The target is the universal stress protein from *Desulfocurvibacter africanus*.

Target sequence: MKILAAIDQSTYAEKVLAKAIDLAKREEVELTILSVVEPNFADAAEIGAQQVIFEQFRKNAENLVNQAQQKAKNQGVAAKTLVLEGTSVASRIVQHAEQHGVDLIIMGHKGRSAIERFLVGSVASRVVAYAPCSVLVVR
Starting binder sequence: RRLRRLERLRFHTAPDEETEAEVEGYIYEDEDDGNLYFVYKMSFKRGPIAYGIYDFREDEVLFEPDLESGRRALRRR

Here is the predicted structure of the unmutated complex.
Amino acid sequence: MKILAAIDQSTYAEKVLAKAIDLAKREEVELTILSVVEPNFADAAEIGAQQVIFEQFRKNAENLVNQAQQKAKNQGVAAKTLVLEGTSVASRIVQHAEQHGVDLIIMGHKGRSAIERFLVGSVASRVVAYAPCSVLVVR
Amino acid sequence: RRLRRLERLRFHTAPDEETEAEVEGYIYEDEDDGNLYFVYKMSFKRGPIAYGIYDFREDEVLFEPDLESGRRALRRR
């Protein structure tokens, strides 16, 4: 079973990772921990710092997936790490899942109201609409 | 698994124009452990139909691409 755990710098990265580790302990799982970096920073372009800020965000994403991998290893779960760049986070997630035969995508969603707990944000909605596999959205 | 159907919900969602959808489903109670589930169909205006199972205890949603996959996922819970 191939699991793709998509995480970012949000406080929900821990919940995504915890769920991925829990499932990987119960089954024979190939786990990949993914973060997608968006290169388009309009406010960075206003001050002429777009490349410097993008490189810092990529470095932060590399640190994030490496720390997540170490946390998984500390709990007895081997994981691969991957950082992708793209203007559409959802498109990169879906493309990777298609290309690698991913069976389950795990991702986070921040809900603030009772109805939002049933719903997903625009990134998660786009992944759900086009993913070739099951999608688990955690909070 | 013994599920008791409780409540019907129907509402519209549009986080953005591409992901506009109608949501319709039922709240079920698992009579064995008392957990609640919202089992629903999400009909995207510009896309496919997705089937969601919201678990009230775990606060998470499992989406399946078709109805039969959704029925299998619910039976396994």

Every structure and every binding outcome here is computed from models of the target and binder together; none is a laboratory measurement.

## Variant 1: D16Q

Does D16Q sacrifice binding strength?

Result: No, predicted strength is preserved, at about the level of the starting design. The running best keeps D16.

D16 sits in a loop of the binder, where it rests against S122 of the target. Q16 finds no lasting partner there, and the neighboring P15 also loses its contacts with the target's G121 and S122. In partial exchange, the binder's Y40 now presses on the target's F118. Glutamine gives up aspartate's negative charge but stays polar, which may be why the replacement is tolerated.

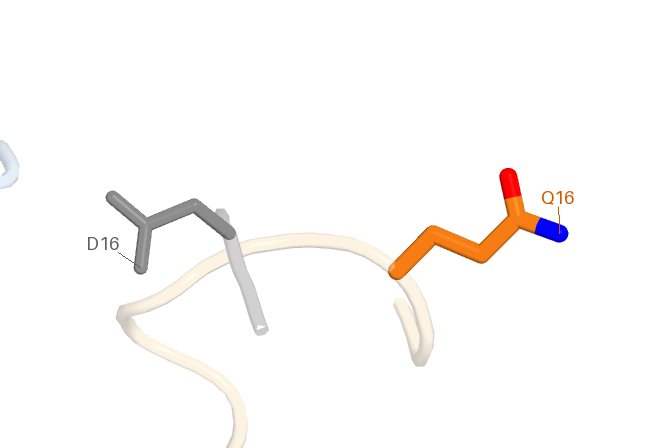
Close-up of D16Q, with the old side chain in gray and the new one in orange; target residues would be blue, but none is close enough to be drawn. Each close-up shows one of several predicted models, with close polar atoms joined by dashes; the text counts only contacts that most of the models share.

## Variant 2: F56Y and V61I

Would ordering F56Y together with V61I give me a better binder than I have now?

Result: Yes, a far better binder, according to the prediction. Both replacements carry forward into the running best.

Position 56 is in a loop and position 61 is in the binder's last strand. F56 lies against the target's F118, while Y56 makes only slight contact with it. I61 keeps the backbone hydrogen bond that V61 makes with the target's V137 and adds contact with F118. Isoleucine is slightly larger than valine and just as greasy, so it plausibly suits that aromatic neighbor better. The two changes arrive together, though, so neither can claim the gain.

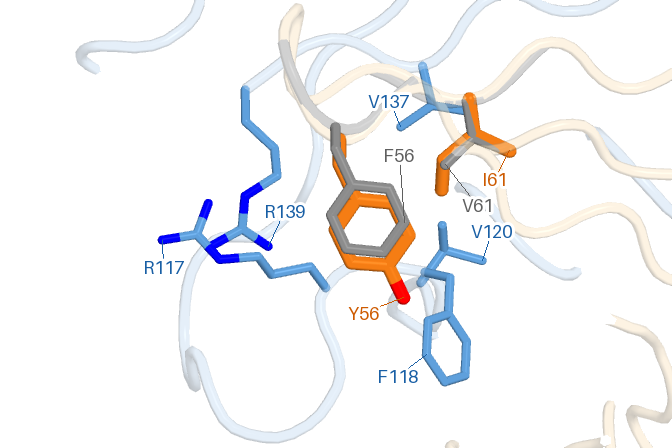
Close-up of V61I and F56Y, with the target's R117, F118, V120, V137 and R139.

## Variant 3: M42R and P48Q

Would you kindly tell me whether the variant with M42R and P48Q is a gain or a loss for binding, in your view?

Result: Seemingly a loss, and a large one in the prediction. The running best keeps M42 and P48.

Both positions are in strands. M42 only grazes the target's S125, whereas R42 forms a side-chain hydrogen bond to the backbone of F118. That displaces Y40, which loses its own hydrogen bond to the same backbone along with its contact with the F118 ring. Q48 keeps P48's contact with A129 and adds contact and a hydrogen bond with Y130. One inference is that arginine's charge and bulk disturb this side of the interface, but the pair alone does not show which replacement does the harm.

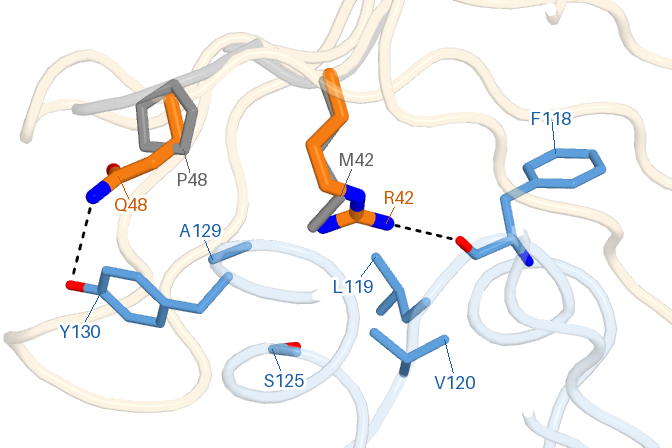
Close-up of P48Q and M42R, with the target's F118, L119, V120, S125, A129 and Y130.

## Variant 4: A50M and P65M

Could A50M combined with P65M weaken the interaction with the target?

Result: Yes, it likely weakens it, by a large predicted margin. A50 and P65 stay.

A50 is a small strand residue just within reach of the target's V128, and M50 rests on V128 more fully. P65, in the loop after the last strand, touches C133; M65 touches both P132 and C133. Contact grows at both positions while the predicted binding falls, so the contacts do not explain the result. Perhaps the longer side chains cost more to accommodate than they return. The two effects cannot be separated here.

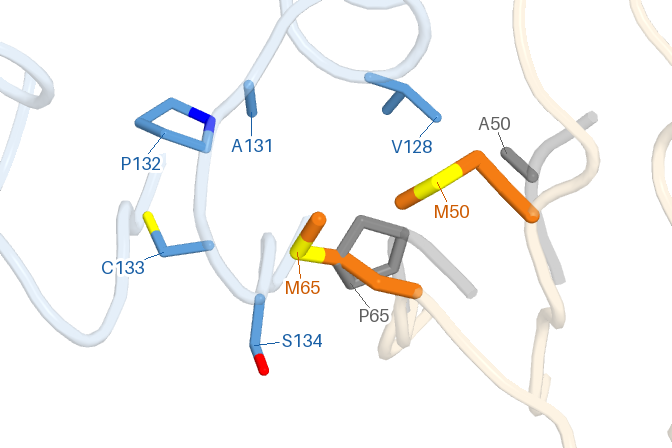
Close-up of P65M and A50M, with the target's V128, A131, P132, C133 and S134.

## Variant 5: T13F, Y40F and Y56F

Claim: the variant with T13F, Y40F and Y56F and the running best bind the target about equally. True or false?

Result: False; the variant is predicted to bind far worse. None of the three replacements is kept.

T13 and Y40 are strand residues, and Y56 is in a loop. F13 keeps T13's contact with the target's L119 and adds V120. Y40 hydrogen-bonds to the backbone of F118 and lies on its ring; F40 does neither and leans on L119 instead. F56 loses even the slight touch that Y56 has on F118. Phenylalanine lacks tyrosine's hydroxyl, so it cannot replace the lost hydrogen bond at position 40. That is a plausible part of the cost, but three changes at once leave the blame undivided.

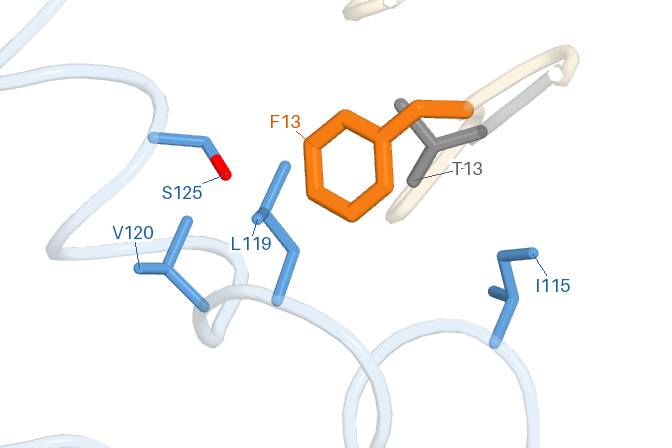
Close-up of T13F, with the target's I115, L119, V120 and S125.

## Variant 6: T19Q

Does T19Q improve binding to the target?

Result: No, it is predicted to make binding worse. T19 stays.

T19 is a loop residue resting against the target's S125 and R126. Q19 keeps both contacts and even gains a hydrogen bond to S125, so the listed contacts do not account for the loss. Glutamine is longer and more flexible than threonine, and holding it in place may cost more than the new bond returns.

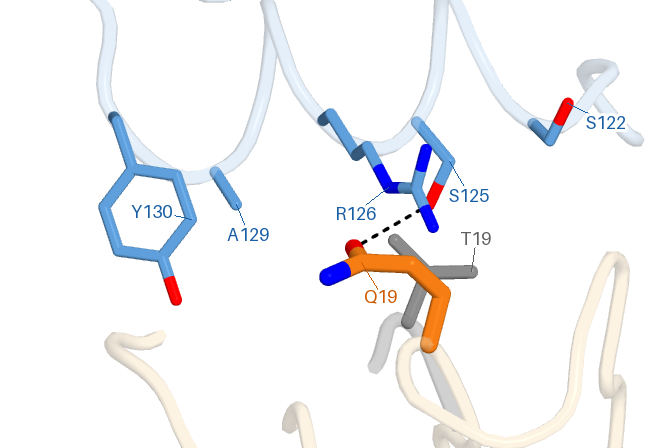
Close-up of T19Q, with the target's S122, S125, R126, A129 and Y130.

## Variant 7: D16I

Does D16I sacrifice binding strength?

Result: Yes, some strength is sacrificed in the prediction. D16 remains in the running best.

In the running best, D16 forms a salt bridge with the target's R126. I16 only brushes S122. The binder's E17 picks up a salt bridge with R126, but P15 loses G121 and S122, and T19 lets go of R126. Isoleucine has neither charge nor polarity to offer beside an arginine and a serine, which likely makes it a poorer fit than aspartate.

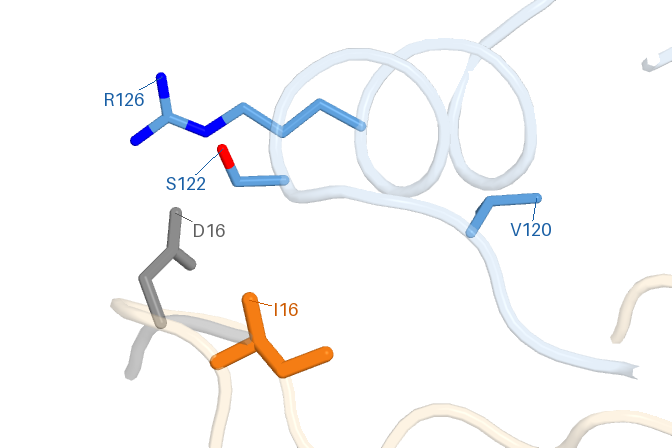
Close-up of D16I, with the target's V120, S122 and R126.

## Variant 8: F63L and P65W

Would ordering F63L with P65W give me a better binder than I have now?

Result: No, a far worse binder is expected. F63 and P65 stay.

F63, in the last strand, sits against the target's V120, V128 and V137, and its backbone bonds to that of V135. P65 touches C133 from the adjoining loop. The model does not settle on a trustworthy arrangement for the variant, so its new contacts cannot be read. Leucine is smaller than phenylalanine and has no aromatic ring, so it may fill the space among those valines less well. Tryptophan's bulk at position 65 could equally be at fault.

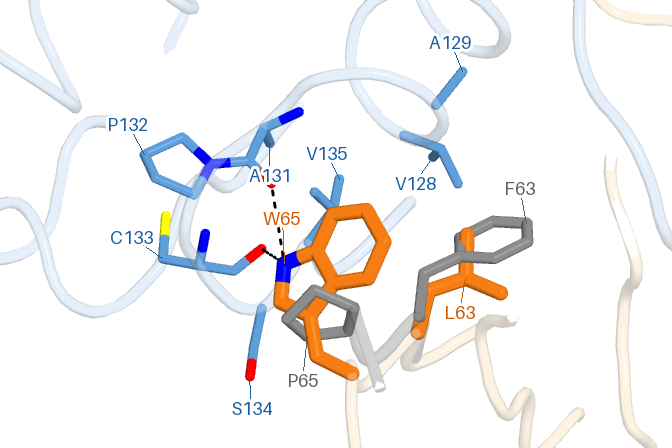
Close-up of F63L and P65W, with the target's V128, A129, A131, P132, C133, S134 and V135.

## Variant 9: P48Q

Would you kindly tell me whether the P48Q variant is a gain or a loss for binding, in your view?

Result: Seemingly a gain; predicted binding improves. Q48 joins the running best.

Here the strand replacement from variant 3 appears without M42R. P48 touches only the target's A129, while Q48 reaches both A129 and Y130. F11 also gains contact with L119, although Y40 loses its contact with the F118 ring. A longer, polar side chain plausibly suits the edge of a tyrosine better than proline does. The comparison also points to M42R as the likely source of the trouble in variant 3.

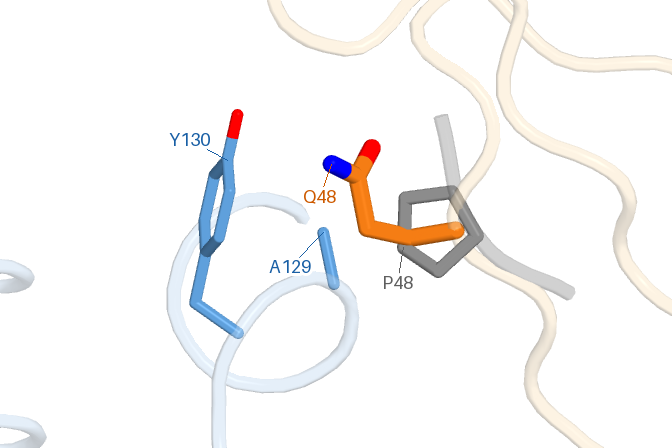
Close-up of P48Q, with the target's A129 and Y130.

## Variant 10: R1S

Could R1S weaken the interaction with the target?

Result: Unlikely; it should strengthen it, according to the prediction. S1 is carried forward.

Position 1 is the binder's first residue, in a loop. Neither R1 nor S1 makes a lasting contact with the target, and no other contact changes. The contacts therefore offer no explanation for the improvement.

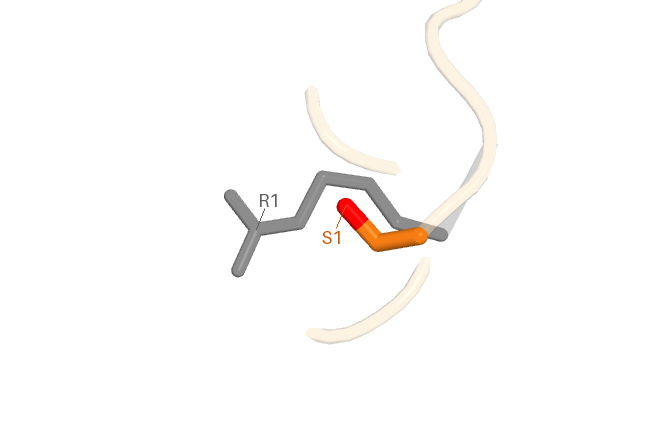
Close-up of R1S, with no target residue close enough to be drawn.

## Variant 11: E60W

Claim: the E60W variant and the running best bind the target about equally. True or false?

Result: False; the variant is predicted to bind worse. E60 stays.

E60, in the last strand, forms a salt bridge with the target's K19 and lies against L136 and V138. W60 keeps only L136. T13 gains contact with L119, while F44 loses S125. Tryptophan carries no charge to pair with the lysine, which is a likely reason for the loss.

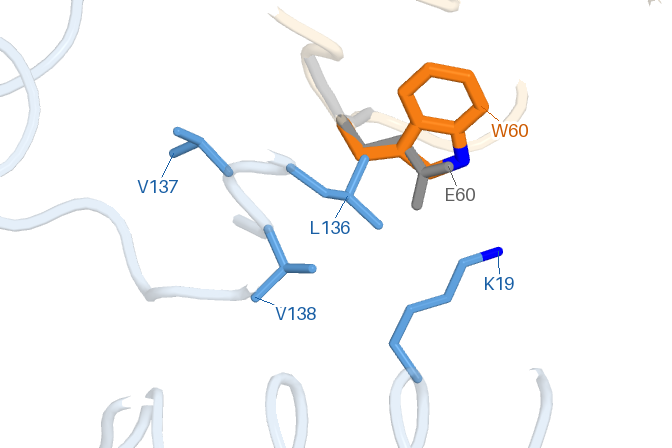
Close-up of E60W, with the target's K19, L136, V137 and V138.

## Variant 12: L62P

Does L62P improve binding to the target?

Result: No, it is predicted to make binding far worse. L62 stays.

L62 lies in the middle of the last strand, against the target's L136. With P62 the model gives no dependable placement, so the variant's contacts cannot be compared. Proline is rigid and lacks the backbone hydrogen that strands use for pairing, so it probably disrupts the strand whose neighbors, I61 and F63, bond to the target's backbone.

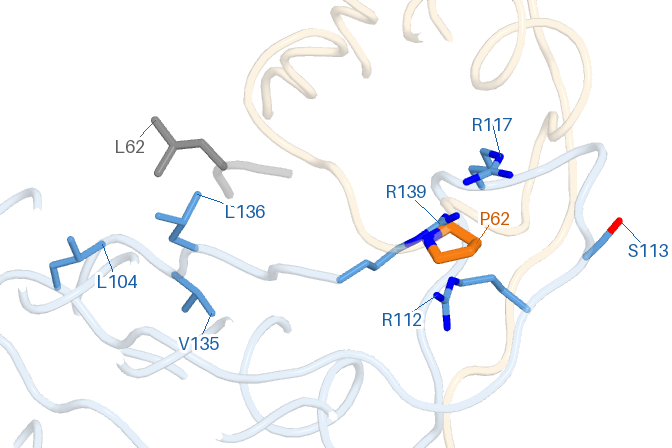
Close-up of L62P, laid onto the earlier design's pose, with the target's L104, R112, S113, R117, V135, L136 and R139.

## Variant 13: E7R, R75A and R76A

Does the combination of E7R, R75A and R76A sacrifice binding strength?

Result: No, strength improves in the prediction. All three replacements enter the running best.

Position 7 is in the first strand, and positions 75 and 76 are in the helix at the binder's far end. None of them touches the target before or after the change. The only listed difference is that L62 loses its contact with L136, which does not explain a gain. The cause stays open, and so does each replacement's share.

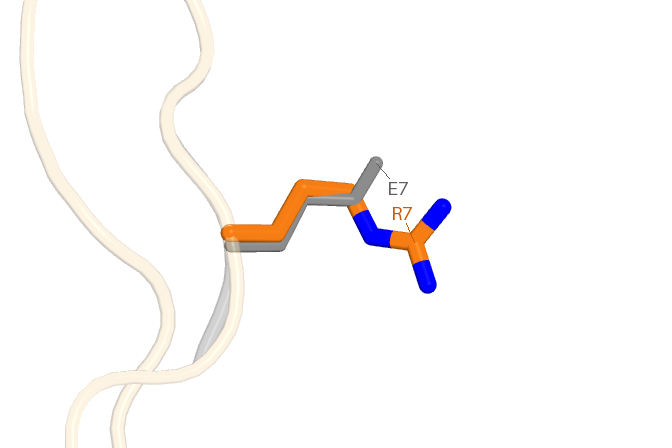
Close-up of E7R, with no target residue close enough to be drawn.

## Variant 14: M42K

Would ordering M42K give me a better binder than I have now?

Result: No, a far worse binder is predicted. M42 stays.

M42 grazes the target's S125, and K42 grazes both V120 and S125. Nearby, F44 loses S125 and Q48 loses its hydrogen bond to Y130, while L62 regains L136. Lysine brings a positive charge to a spot beside a valine and offers it no acidic partner, a likely disadvantage compared with uncharged methionine.

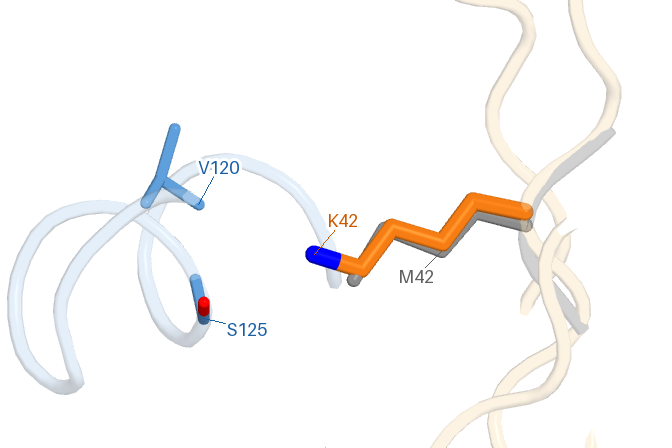
Close-up of M42K, with the target's V120 and S125.

## Variant 15: P65L

Would you kindly tell me whether the P65L variant is a gain or a loss for binding, in your view?

Result: Seemingly a loss, and a large one in the prediction. P65 stays.

P65 touches the target's C133, and L65 adds P132. Elsewhere, E18 gains a hydrogen bond to Y130 and L9 reaches F118, but F44 loses S125 and E64 loses its packing against S134. This tally does not clearly explain so large a drop. Proline is more rigid than leucine, and that stiffness may help hold the loop in place.

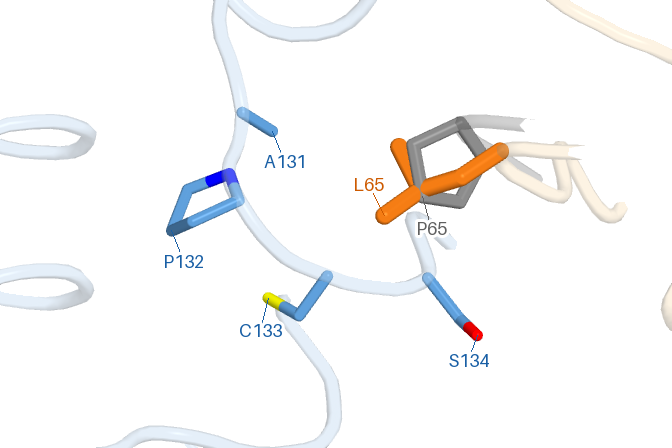
Close-up of P65L, with the target's A131, P132, C133 and S134.

## Variant 16: M42K, D66T and G70A

Could M42K, D66T and G70A together weaken the interaction with the target?

Result: Yes, they likely weaken it. None of the three is kept.

K42 loses M42's light touch on the target's S125. Position 66, in a loop, and position 70, in the helix, make no lasting contact before or after. F11 loses F118 and P15 loses G121 and S122, while L62 gains L136. Lysine's unpaired charge is again a plausible burden, as M42K alone is also predicted to be harmful, but the other two replacements may contribute.

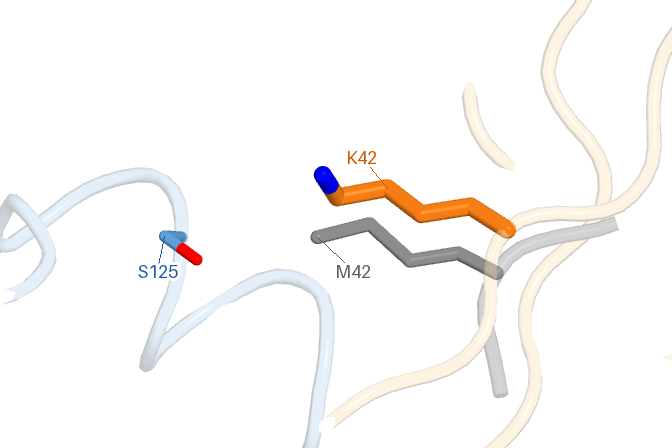
Close-up of M42K, with the target's S125.

## The design that stands

Which design is the overall best?

Result: The variant with E7R, R75A and R76A, which also carries F56Y, V61I, P48Q and R1S. It is predicted to bind far better than the starting design.

Final binder sequence: SRLRRLRRLRFHTAPDEETEAEVEGYIYEDEDDGNLYFVYKMSFKRGQIAYGIYDYREDEILFEPDLESGRRALAAR

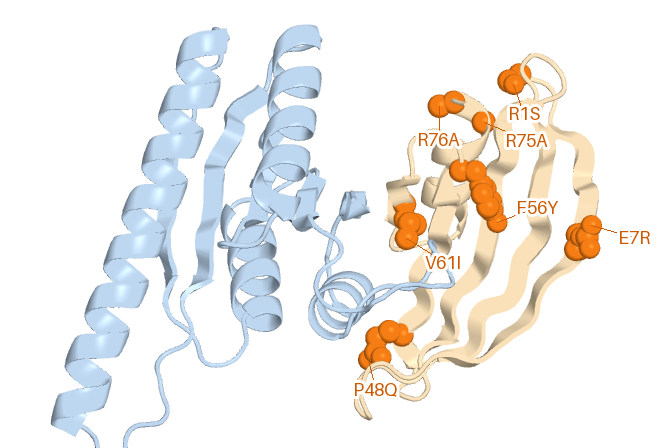
The whole final complex, with the target in pale blue, the binder in pale orange, and the side chains that differ from the start as orange spheres.

## What the target wants

What do the predictions favor in a binder for this target?

They favor a greasy, partly aromatic surface around the target's F118 and L119, supplied by the binder's F11, F38, Y40, Y54 and I61. Y40 also hydrogen-bonds to the backbone of F118, so its hydroxyl looks worth keeping, though Y40F is tried only in company. F63 fills the space among V120, V128 and V137, and F44 covers V128 and A129.

Around this core, acidic side chains meet the target's basic ones: D16 and E18 face R126, D59 faces R139, and E60 faces K19. Losing the charge at E60 is predicted to hurt. At position 16, a polar glutamine is tolerated in the starting design, but a greasy isoleucine is not favored later. Q48 suits A129 and Y130, and T19 is preferred to a longer glutamine.

What is best avoided? A positive charge at position 42, proline at position 62, and a replacement for P65: leucine fails alone, and methionine and tryptophan fail in combinations. More contact is no guarantee of better predicted binding, as T19Q and P65L both show. Nor are quiet positions irrelevant: R1S helps without touching the target, for reasons the contacts do not reveal.